# Fitting an antibody to acyl carrier protein

How do you grip a surface where greasy side chains lie among carboxylates? Covering a hydrophobic patch is usually favorable, but taking water away from the acids beside it has a price. This site on acyl carrier protein sets that problem for an antibody Fv.

Target sequence: MASQLDFKELQELSAEILGIDPEQVQMDKSFQRDLAADSLDLVELIAAIEDKYDVELPDEELEKMKTIADLWKFLEQKTAERLEA

Starting design: VH: DVQLQESGPSLVKPSQTLSLTCSVTGDSVRSRSWSWIRKFPGNRLEYMGYVDVRGSADYNPSLKSRISITRDTSKNQYYLDLNSVTTEDTATYYCANRLLKYWGQGTLVTVSA VL: DIVLTQSPATLSVTPGNSVSLSCRASQSVGFGLHWYQQKSHESPRLLIKFMFVLESGIPSRFSGSGSGTDFTLSINSVETEDFGMYFCQQRLGDIRTFGGGTKLEIK

Structure prediction before any mutation:
């Protein structure tokens, strides 16, 4: 389906926002520890994610978000909710 | 490129129902959450509520007893109904997506006898 | 309800000078404070999201800063196209609220 998630797209967007190589963006990578993103970098990424996928991330979820996998799970949840509607 | 356009009457009598339509192009009404916002004389903005991707709505508590936001996915439109209007409901009404990034051009509705 | 209080209500500036607009929240909204511009006869335009993230297409002379309850929109070297209304907006929870606005006008 044209609206299904593509991890490569998430990799490319994250790499663009964080200024890193897309190959560094892997599921098990921590934003802070592995990708050197601080909280302001993460906020910029979330803003771009919200625009690209037309989803809203609550502030409390932002504070819990430590890894690329966390972000991916959130997107999977929001995309699944949209398809069920 | 998502585009939104408000339509409906520009004049409504007190005690009547104000009914507006937002026509969406460039995306499906089913795929997003959609909002209504109004701007009063004097430039105050009020968020009125939204309808979500499941068709459920949530409303500003100040309006909850008299507002309805609905959609028709077959026409790619969503709607505002505001019951029992008074002159205090005179405002420019905007449709927008829930993130408030895409806005219609706005339509002025005057409530007058 | 989260009340957003904007000040000043009106700000007069000569083009080329810099200005700062203030927004205070009645409770913490974290980074969840957004800025809109509205010119006469136009729809609101998103300028800054999440306190400091510049929306695509917005000139770099606009910037945002702040913390939890106190937020500032700064415009370096105001241009004539910048005059109009500026609103802060929060989205904590499902219902958004807006500040009362600051009118930026030519001195």
């Amino acid at each position: 389906m044209a609206s299904q998630l593509d991890f490569k797209e998430l990799q490319e967007l994250s790499a663009e926002i964080l200024g890193i190589d897309p190959e560094q963006v892997q599921m098990d990578k921590s934003f802070q520890r592995d990708l050197a993103a601080d909280s302001l970098d993460l906020v910029e990424l979330i803003a771009a994610i919200e625009d690209k996928y037309d989803v809203e991330l609550p502030d409390e979820e932002l504070e819990k978000m430590k890894t690329i996998a966390d972000l991916w799970k959130f997107l999977e949840q929001k995309t699944a909710e949209r398809l069920e509607a | 490129d998502v585009q939104l356009q408000e339509s409906g009457p520009s004049l409504v009598k007190p005690s009547q129902t104000l009914s507006l339509t937002c026509s969406v192009t460039g995306d499906s009404v089913r795929s997003r959450s959609w909002s209504w916002i109004r701007k009063f004389p004097g430039n105050r903005l009020e968020y009125m509520g939204y309808v979500d991707v499941r068709g459920s709505a949530d409303y500003n508590p100040s309006l909850k007893s008299r507002i309805s936001i609905t959609r028709d996915t077959s026409k790619n439109q969503y709607y505002l109904d505001l019951n029992s209007v008074t002159t205090e409901d005179t405002a420019t009404y905007y449709c927008a997506n829930r993130l408030l990034k895409y806005w219609g051009q706005g339509t002025l509705v005057t409530v007058s006898a | 309800d989260i009340v957003l209080t904007q000040s000043p209500a009106t700000l007069s500036v000569t083009p080329g000078n810099s200005v700062s607009l203030s927004c205070r929240a009645s409770q913490s909204v974290g980074f969840g404070l957004h800025w809109y511009q509205q010119k006469s006869h136009e729809s609101p335009r998103l300028l800054i999201k999440f306190m400091f993230v510049l929306e695509s297409g917005i000139p770099s002379r606009f910037s945002g800063s702040g913390s939890g309850t106190d937020f500032t929109l700064s415009i370096n070297s105001v241009e004539t196209e910048d005059f109009g209304m500026y609103f802060c907006q929060q989205r904590l929870g499902d219902i958004r609220t807006f500040g009362g606005g600051t009118k930026l006008e030519i001195k």

Binder residues are marked HC (heavy chain) or LC (light chain) and numbered sequentially along each chain; unmarked residues belong to the target. Every structure and outcome here is computed, with nothing measured at the bench. Each mutant is made from, and compared with, the best design so far: the incumbent.

## 1. LC R91Y

Problem: What happens when LC R91Y trades an arginine in CDR-L3 for tyrosine?

Solution: The mutation is predicted to be damaging. LC Arg91 forms salt bridges with target Glu50 and Glu56, which neutral tyrosine cannot do. That may be why the mutant has no reliably modelled placement.

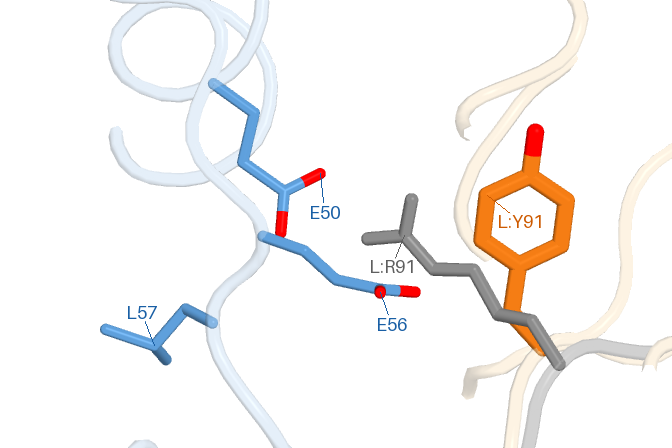
LC R91Y overlaid on the incumbent's pose, with the old side chain gray, the new one orange, and target Glu50, Glu56 and Leu57 blue. Only one of the repeated predictions is pictured each time, with dashes for its possible hydrogen bonds; only those that persist from model to model count as bonds in the text.

## 2. HC L99F and LC F52L

Problem: How do opposite swaps fare, HC L99F in CDR-H3 and LC F52L in CDR-L2?

Solution: Together they are predicted to be damaging. HC Leu99 rests against target Glu50, Asp54 and Glu56, while LC Phe52 covers Leu40 and Val43. The mutant's position is uncertain, and neither swap can be blamed alone.

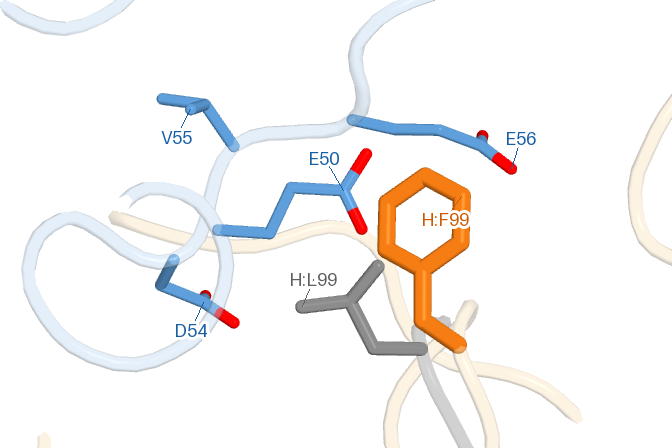
HC L99F overlaid on the incumbent's pose, near target Glu50, Asp54 and Glu56.

## 3. HC L99R

Problem: What does a positive charge in CDR-H3, HC L99R, do?

Solution: It is predicted to be strongly advantageous, and this mutant becomes the incumbent. Arginine keeps leucine's packing against target Glu50 and Glu56 and adds salt bridges to Asp51 and Asp54. Its long stem apparently stands in for leucine while its charged tip satisfies the acids. Elsewhere, HC Arg32 gains contact with target Arg82, and HC Asn97 loses its hydrogen bond to Asp54.

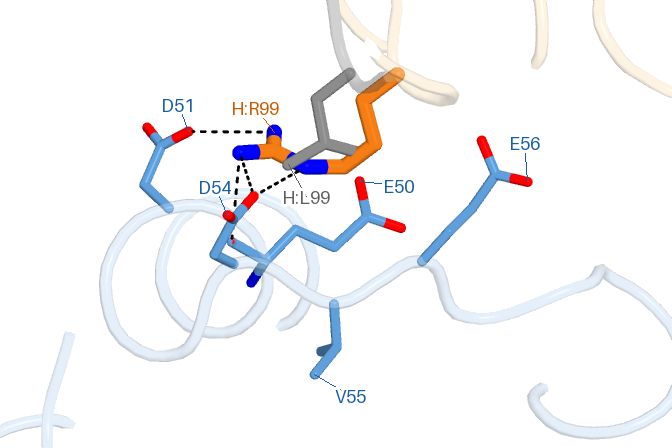
HC L99R with target Glu50, Asp51, Asp54 and Glu56.

## 4. LC V53D and LC L92D

Problem: What if LC V53D and LC L92D put aspartates in CDR-L2 and CDR-L3?

Solution: The pair is predicted to be severely damaging, with no dependable pose. LC Val53 had touched target Glu44 and Ala47, and LC Leu92 had touched Asp59. Both mutations place an acid near an acid, so repulsion is plausible, though their effects cannot be separated.

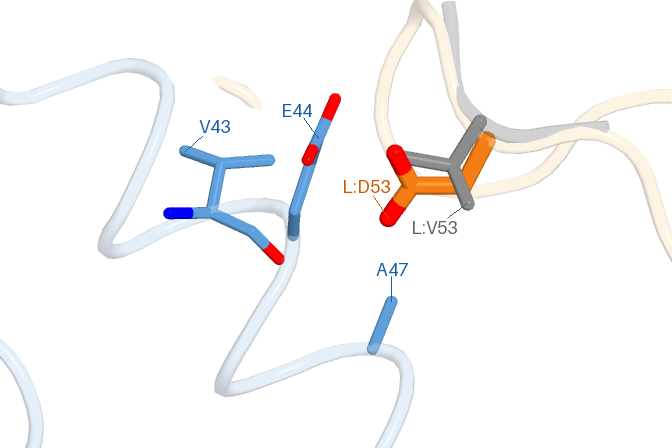
LC V53D overlaid on the incumbent's pose, near target Val43, Glu44 and Ala47.

## 5. LC G32F

Problem: How does CDR-L1 take a bulky ring, LC G32F?

Solution: The change is predicted to be advantageous and is carried forward. Glycine made no consistent contact, whereas phenylalanine reaches target Asp59 and Leu62. LC Phe31 and LC Phe50 also gain packing against Ile46, suggesting fuller burial of the hydrophobic patch. HC Arg32 loses its contact with the like-charged target Arg82.

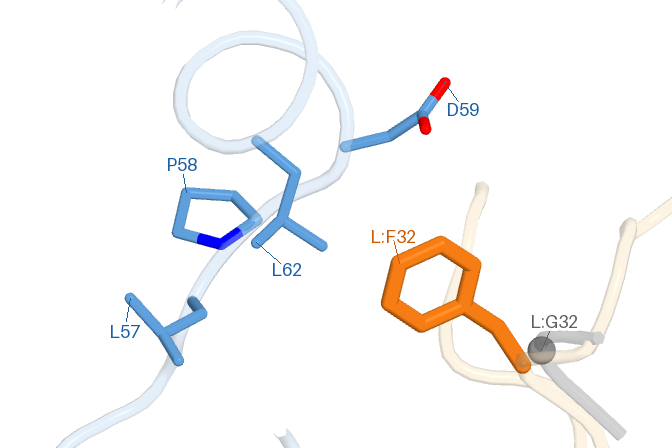
LC G32F with target Leu57, Pro58, Asp59 and Leu62.

## 6. HC R99H

Problem: What follows when HC R99H substitutes histidine in CDR-H3?

Solution: The predicted effect is severely damaging, and the mutant cannot be placed with confidence. Histidine is shorter and mostly uncharged at neutral pH, so it probably cannot reproduce arginine's salt bridges to target Asp51 and Asp54.

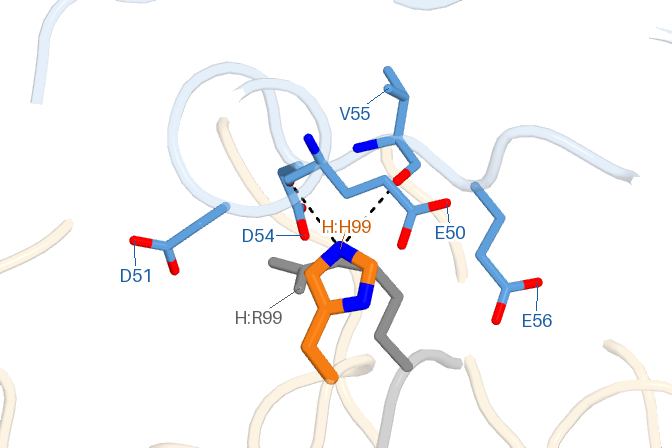
HC R99H with target Glu50, Asp51, Asp54 and Glu56.

## 7. HC R54K

Problem: How does lysine compare with arginine in CDR-H2, in HC R54K?

Solution: It is predicted to be tolerated, with no clear change, so the incumbent stays. Arginine's salt bridge to target Glu81 disappears and lysine finds no lasting partner, suggesting that this bridge contributes little.

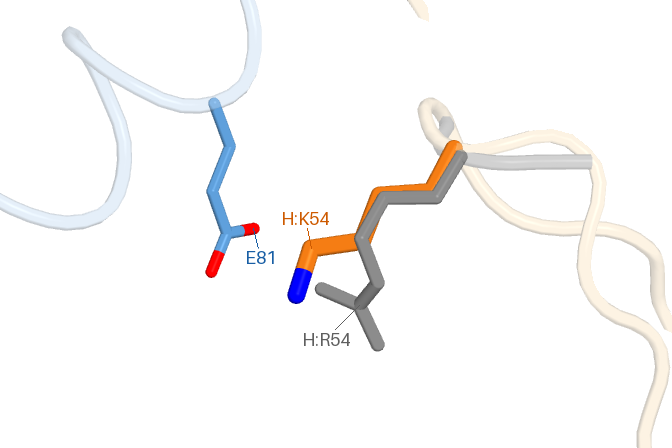
HC R54K with target Glu81.

## 8. HC R99F

Problem: What does an aromatic side chain do in CDR-H3, with HC R99F?

Solution: This mutation is predicted to be severely damaging. Phenylalanine lies against target Val55 and Glu56 but gives up the salt bridges to Asp51 and Asp54. HC Ser31 loses its backbone hydrogen bond to Arg82, and LC Phe31 leaves Ile46. New bridges from HC Lys101 to Asp51 and LC Arg91 to Glu56 apparently cannot compensate.

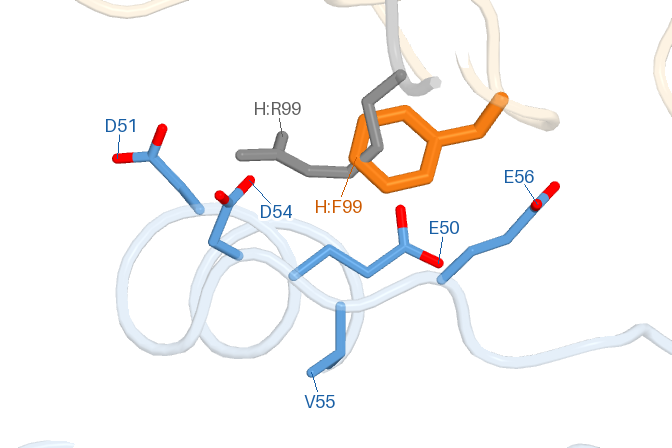
HC R99F with target Asp51, Asp54, Val55 and Glu56.

## 9. HC R99N

Problem: And a polar amide at that position, HC R99N?

Solution: Asparagine is also predicted to be severely damaging. Short and neutral, it only grazes target Glu50, Asp54 and Glu56, so polarity alone seems insufficient. HC Arg30 gains a hydrogen bond to the Ala85 backbone, but the light chain sheds contacts with Glu44, Ile46 and Leu62.

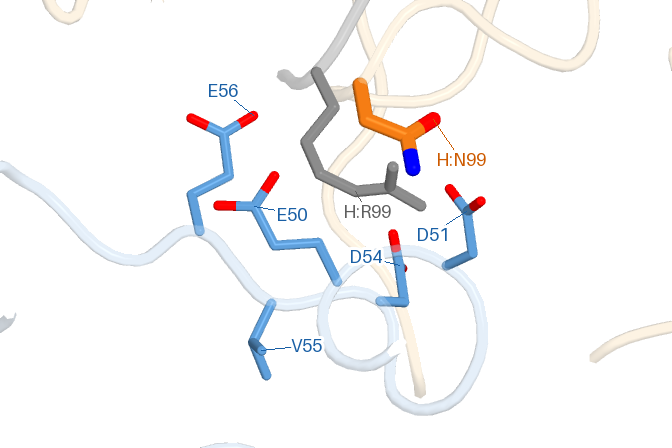
HC R99N with target Glu50, Asp51, Asp54 and Glu56.

## 10. LC R91P

Problem: How does CDR-L3 respond to proline, LC R91P?

Solution: The mutation is predicted to be severely damaging, leaving the pose unresolved. LC Arg91 pairs with target Glu50, leans on Glu56 and hydrogen-bonds to the Leu57 backbone. Proline offers neither charge nor a hydrogen-bond donor, and may also reshape the loop.

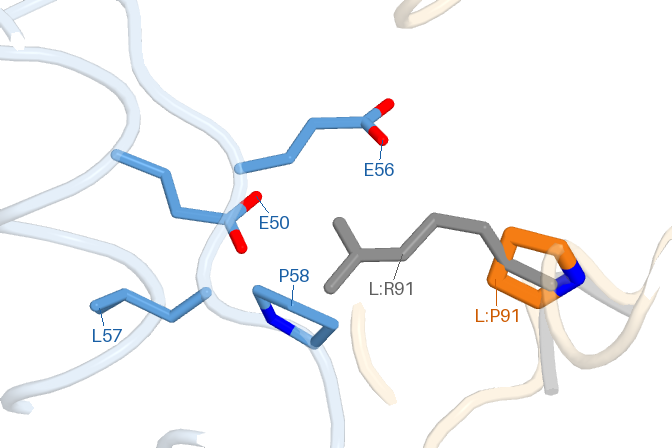
LC R91P overlaid on the incumbent's pose, near target Glu50, Glu56 and Leu57.

## 11. HC R99G

Problem: What if HC R99G removes this CDR-H3 side chain altogether?

Solution: Removal is predicted to be damaging. Glycine just brushes target Glu56, and arginine's salt bridges vanish, while HC Lys101 picks up Asp51 and HC Arg30 bonds to the Ala85 backbone. Each of those gains also appears with phenylalanine or asparagine, so the contacts do not clearly explain glycine's smaller penalty.

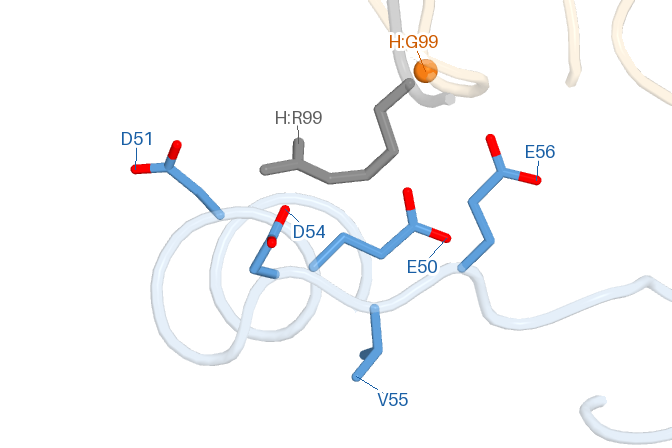
HC R99G with target Glu50, Asp51, Asp54 and Glu56.

## 12. LC F31D

Problem: What comes of exchanging a CDR-L1 ring for an acid, LC F31D?

Solution: The exchange is predicted to be severely damaging, and no trustworthy pose emerges. LC Phe31 covers target Val43 and Ile46. Aspartate would probably lose that packing and hold a charge against nonpolar side chains.

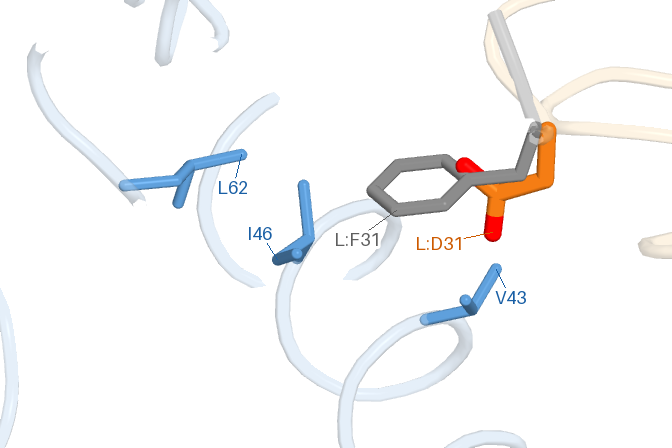
LC F31D overlaid on the incumbent's pose, near target Val43, Ile46 and Leu62.

## 13. HC R32G and LC G30N

Problem: How do HC R32G in CDR-H1 and LC G30N in CDR-L1 fare together?

Solution: The combination is predicted to be advantageous, and both mutations enter the incumbent. HC Gly32 gives up arginine's packing and salt bridge with target Asp54, while LC Asn30 adds a hydrogen bond to Asp59 where glycine had no stable contact. LC Phe32 loses Leu62, and HC Asp27 now sits near the like-charged Asp54. These mixed changes do not fully explain the gain, and neither mutation can claim it alone.

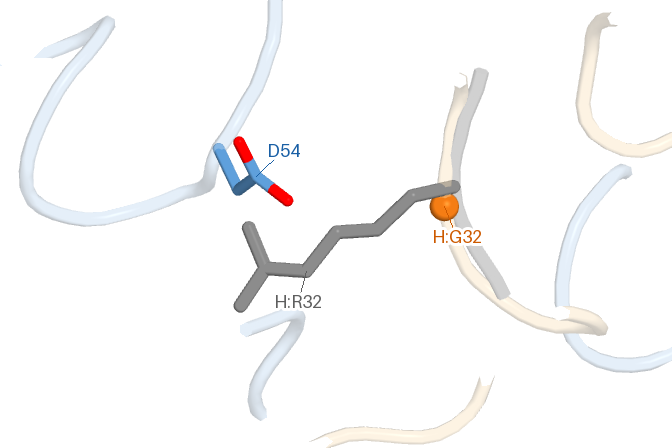
HC R32G with target Asp54.

## 14. LC R91I

Problem: What does a branched hydrophobic residue do in CDR-L3, with LC R91I?

Solution: Isoleucine is predicted to be severely damaging, and the mutant's placement is unreliable. Its side chain can neither pair with target Glu50 nor hydrogen-bond to the Leu57 backbone. As with tyrosine and proline, losing arginine's long, charged reach is the likely cause.

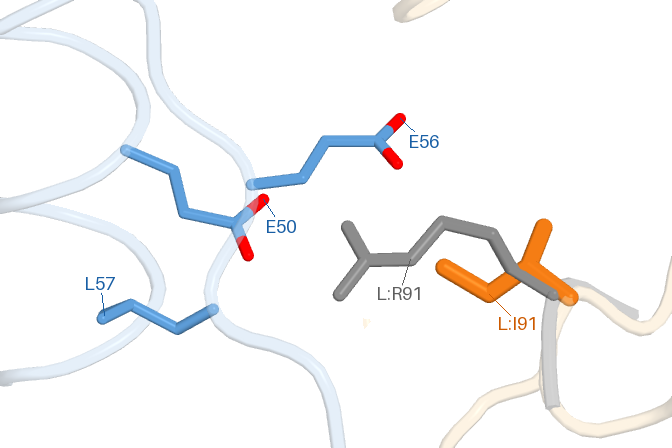
LC R91I overlaid on the incumbent's pose, near target Glu50, Glu56 and Leu57.

## 15. LC F50I

Problem: What happens when LC F50I swaps one hydrophobic residue for another in CDR-L2?

Solution: The swap is predicted to be severely damaging. Isoleucine still meets target Val43, Ile46 and Ala47 but misses Glu50, while LC Phe32 regains Leu62 and LC Arg91 bridges to Glu56. The ring's broad, flat shape may matter, though these modest shifts hardly explain so large a penalty.

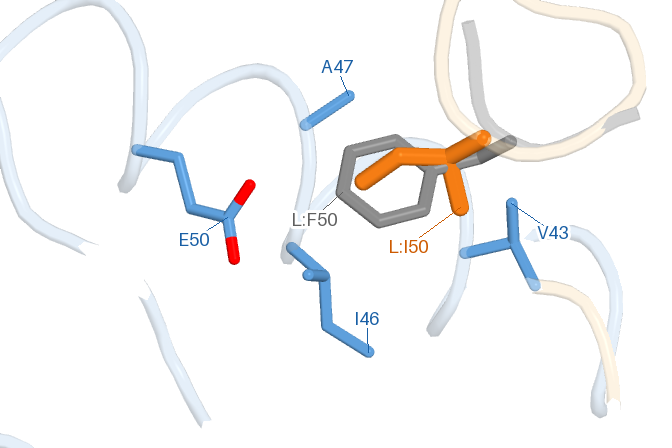
LC F50I with target Val43, Ile46, Ala47 and Glu50.

## 16. HC R54K

Problem: How does HC R54K fare in the current incumbent's CDR-H2?

Solution: Again it is predicted to be tolerated, roughly level with the incumbent, and it is not adopted. This time arginine's salt bridge is with target Glu84, and lysine instead rests against Glu81. This edge of the interface appears forgiving.

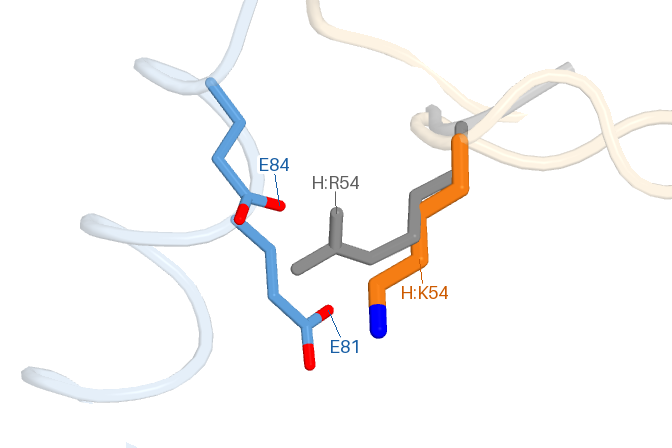
HC R54K with target Glu81 and Glu84.

## 17. LC E55D and LC R96N

Problem: What results from combining LC E55D in CDR-L2 with LC R96N in CDR-L3?

Solution: In combination they are predicted to be severely damaging, with no convincing pose. LC E55D retains a negative charge at a position near target Asp51, while LC R96N removes the arginine that bridges to Glu56. The lost bridge is a plausible cause, but neither mutation is tested alone.

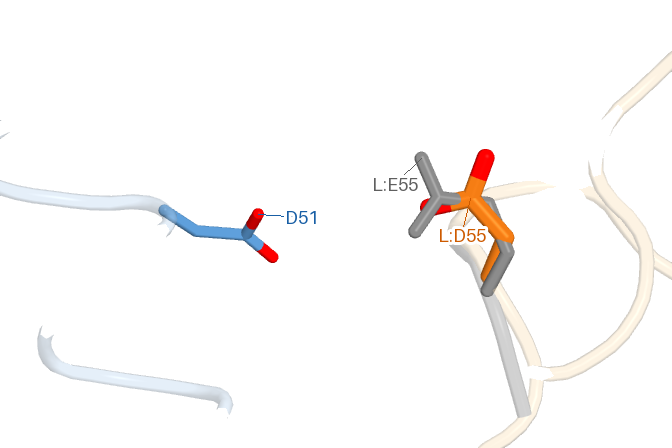
LC E55D overlaid on the incumbent's pose, near target Asp51.

## What this target wants

The best design is mutant 13, which carries HC R32G, HC L99R, LC G30N and LC G32F. Together these are predicted to be strongly advantageous over the start, with a confidently modelled interface.

Final design: VH: DVQLQESGPSLVKPSQTLSLTCSVTGDSVRSGSWSWIRKFPGNRLEYMGYVDVRGSADYNPSLKSRISITRDTSKNQYYLDLNSVTTEDTATYYCANRRLKYWGQGTLVTVSA VL: DIVLTQSPATLSVTPGNSVSLSCRASQSVNFFLHWYQQKSHESPRLLIKFMFVLESGIPSRFSGSGSGTDFTLSINSVETEDFGMYFCQQRLGDIRTFGGGTKLEIK

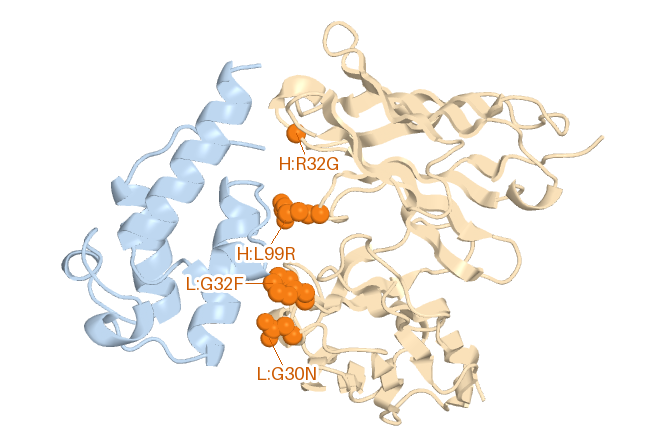
The final complex, with the target pale blue, the binder pale orange and side chains that differ from the start as orange spheres.

The predictions favor long, positive side chains facing target Glu50, Asp51, Asp54 and Glu56. HC Arg99 and LC Arg91 outperform every alternative tried at their positions, and HC Arg98, LC Lys49 and LC Arg96 supply further salt bridges. Not every bridge seems essential: HC Arg54 can become lysine, and HC Arg32 can go, at least alongside LC G30N.

Over target Leu40, Val43, Ile46 and Ala47, the models favor hydrophobic cover from LC Phe31 and LC Phe50, where even isoleucine is a poor substitute for the latter. LC Phe52 and LC Val53 extend that cover, though they are only tested in paired mutations. Near target Asp59, the preferred design has a ring at LC Phe32 and a hydrogen-bonding amide at LC Asn30.

The predictions argue against adding acids over the hydrophobic patch or beside the target's carboxylates, giving up the central aromatic rings, and replacing HC Arg99 or LC Arg91 with uncharged side chains.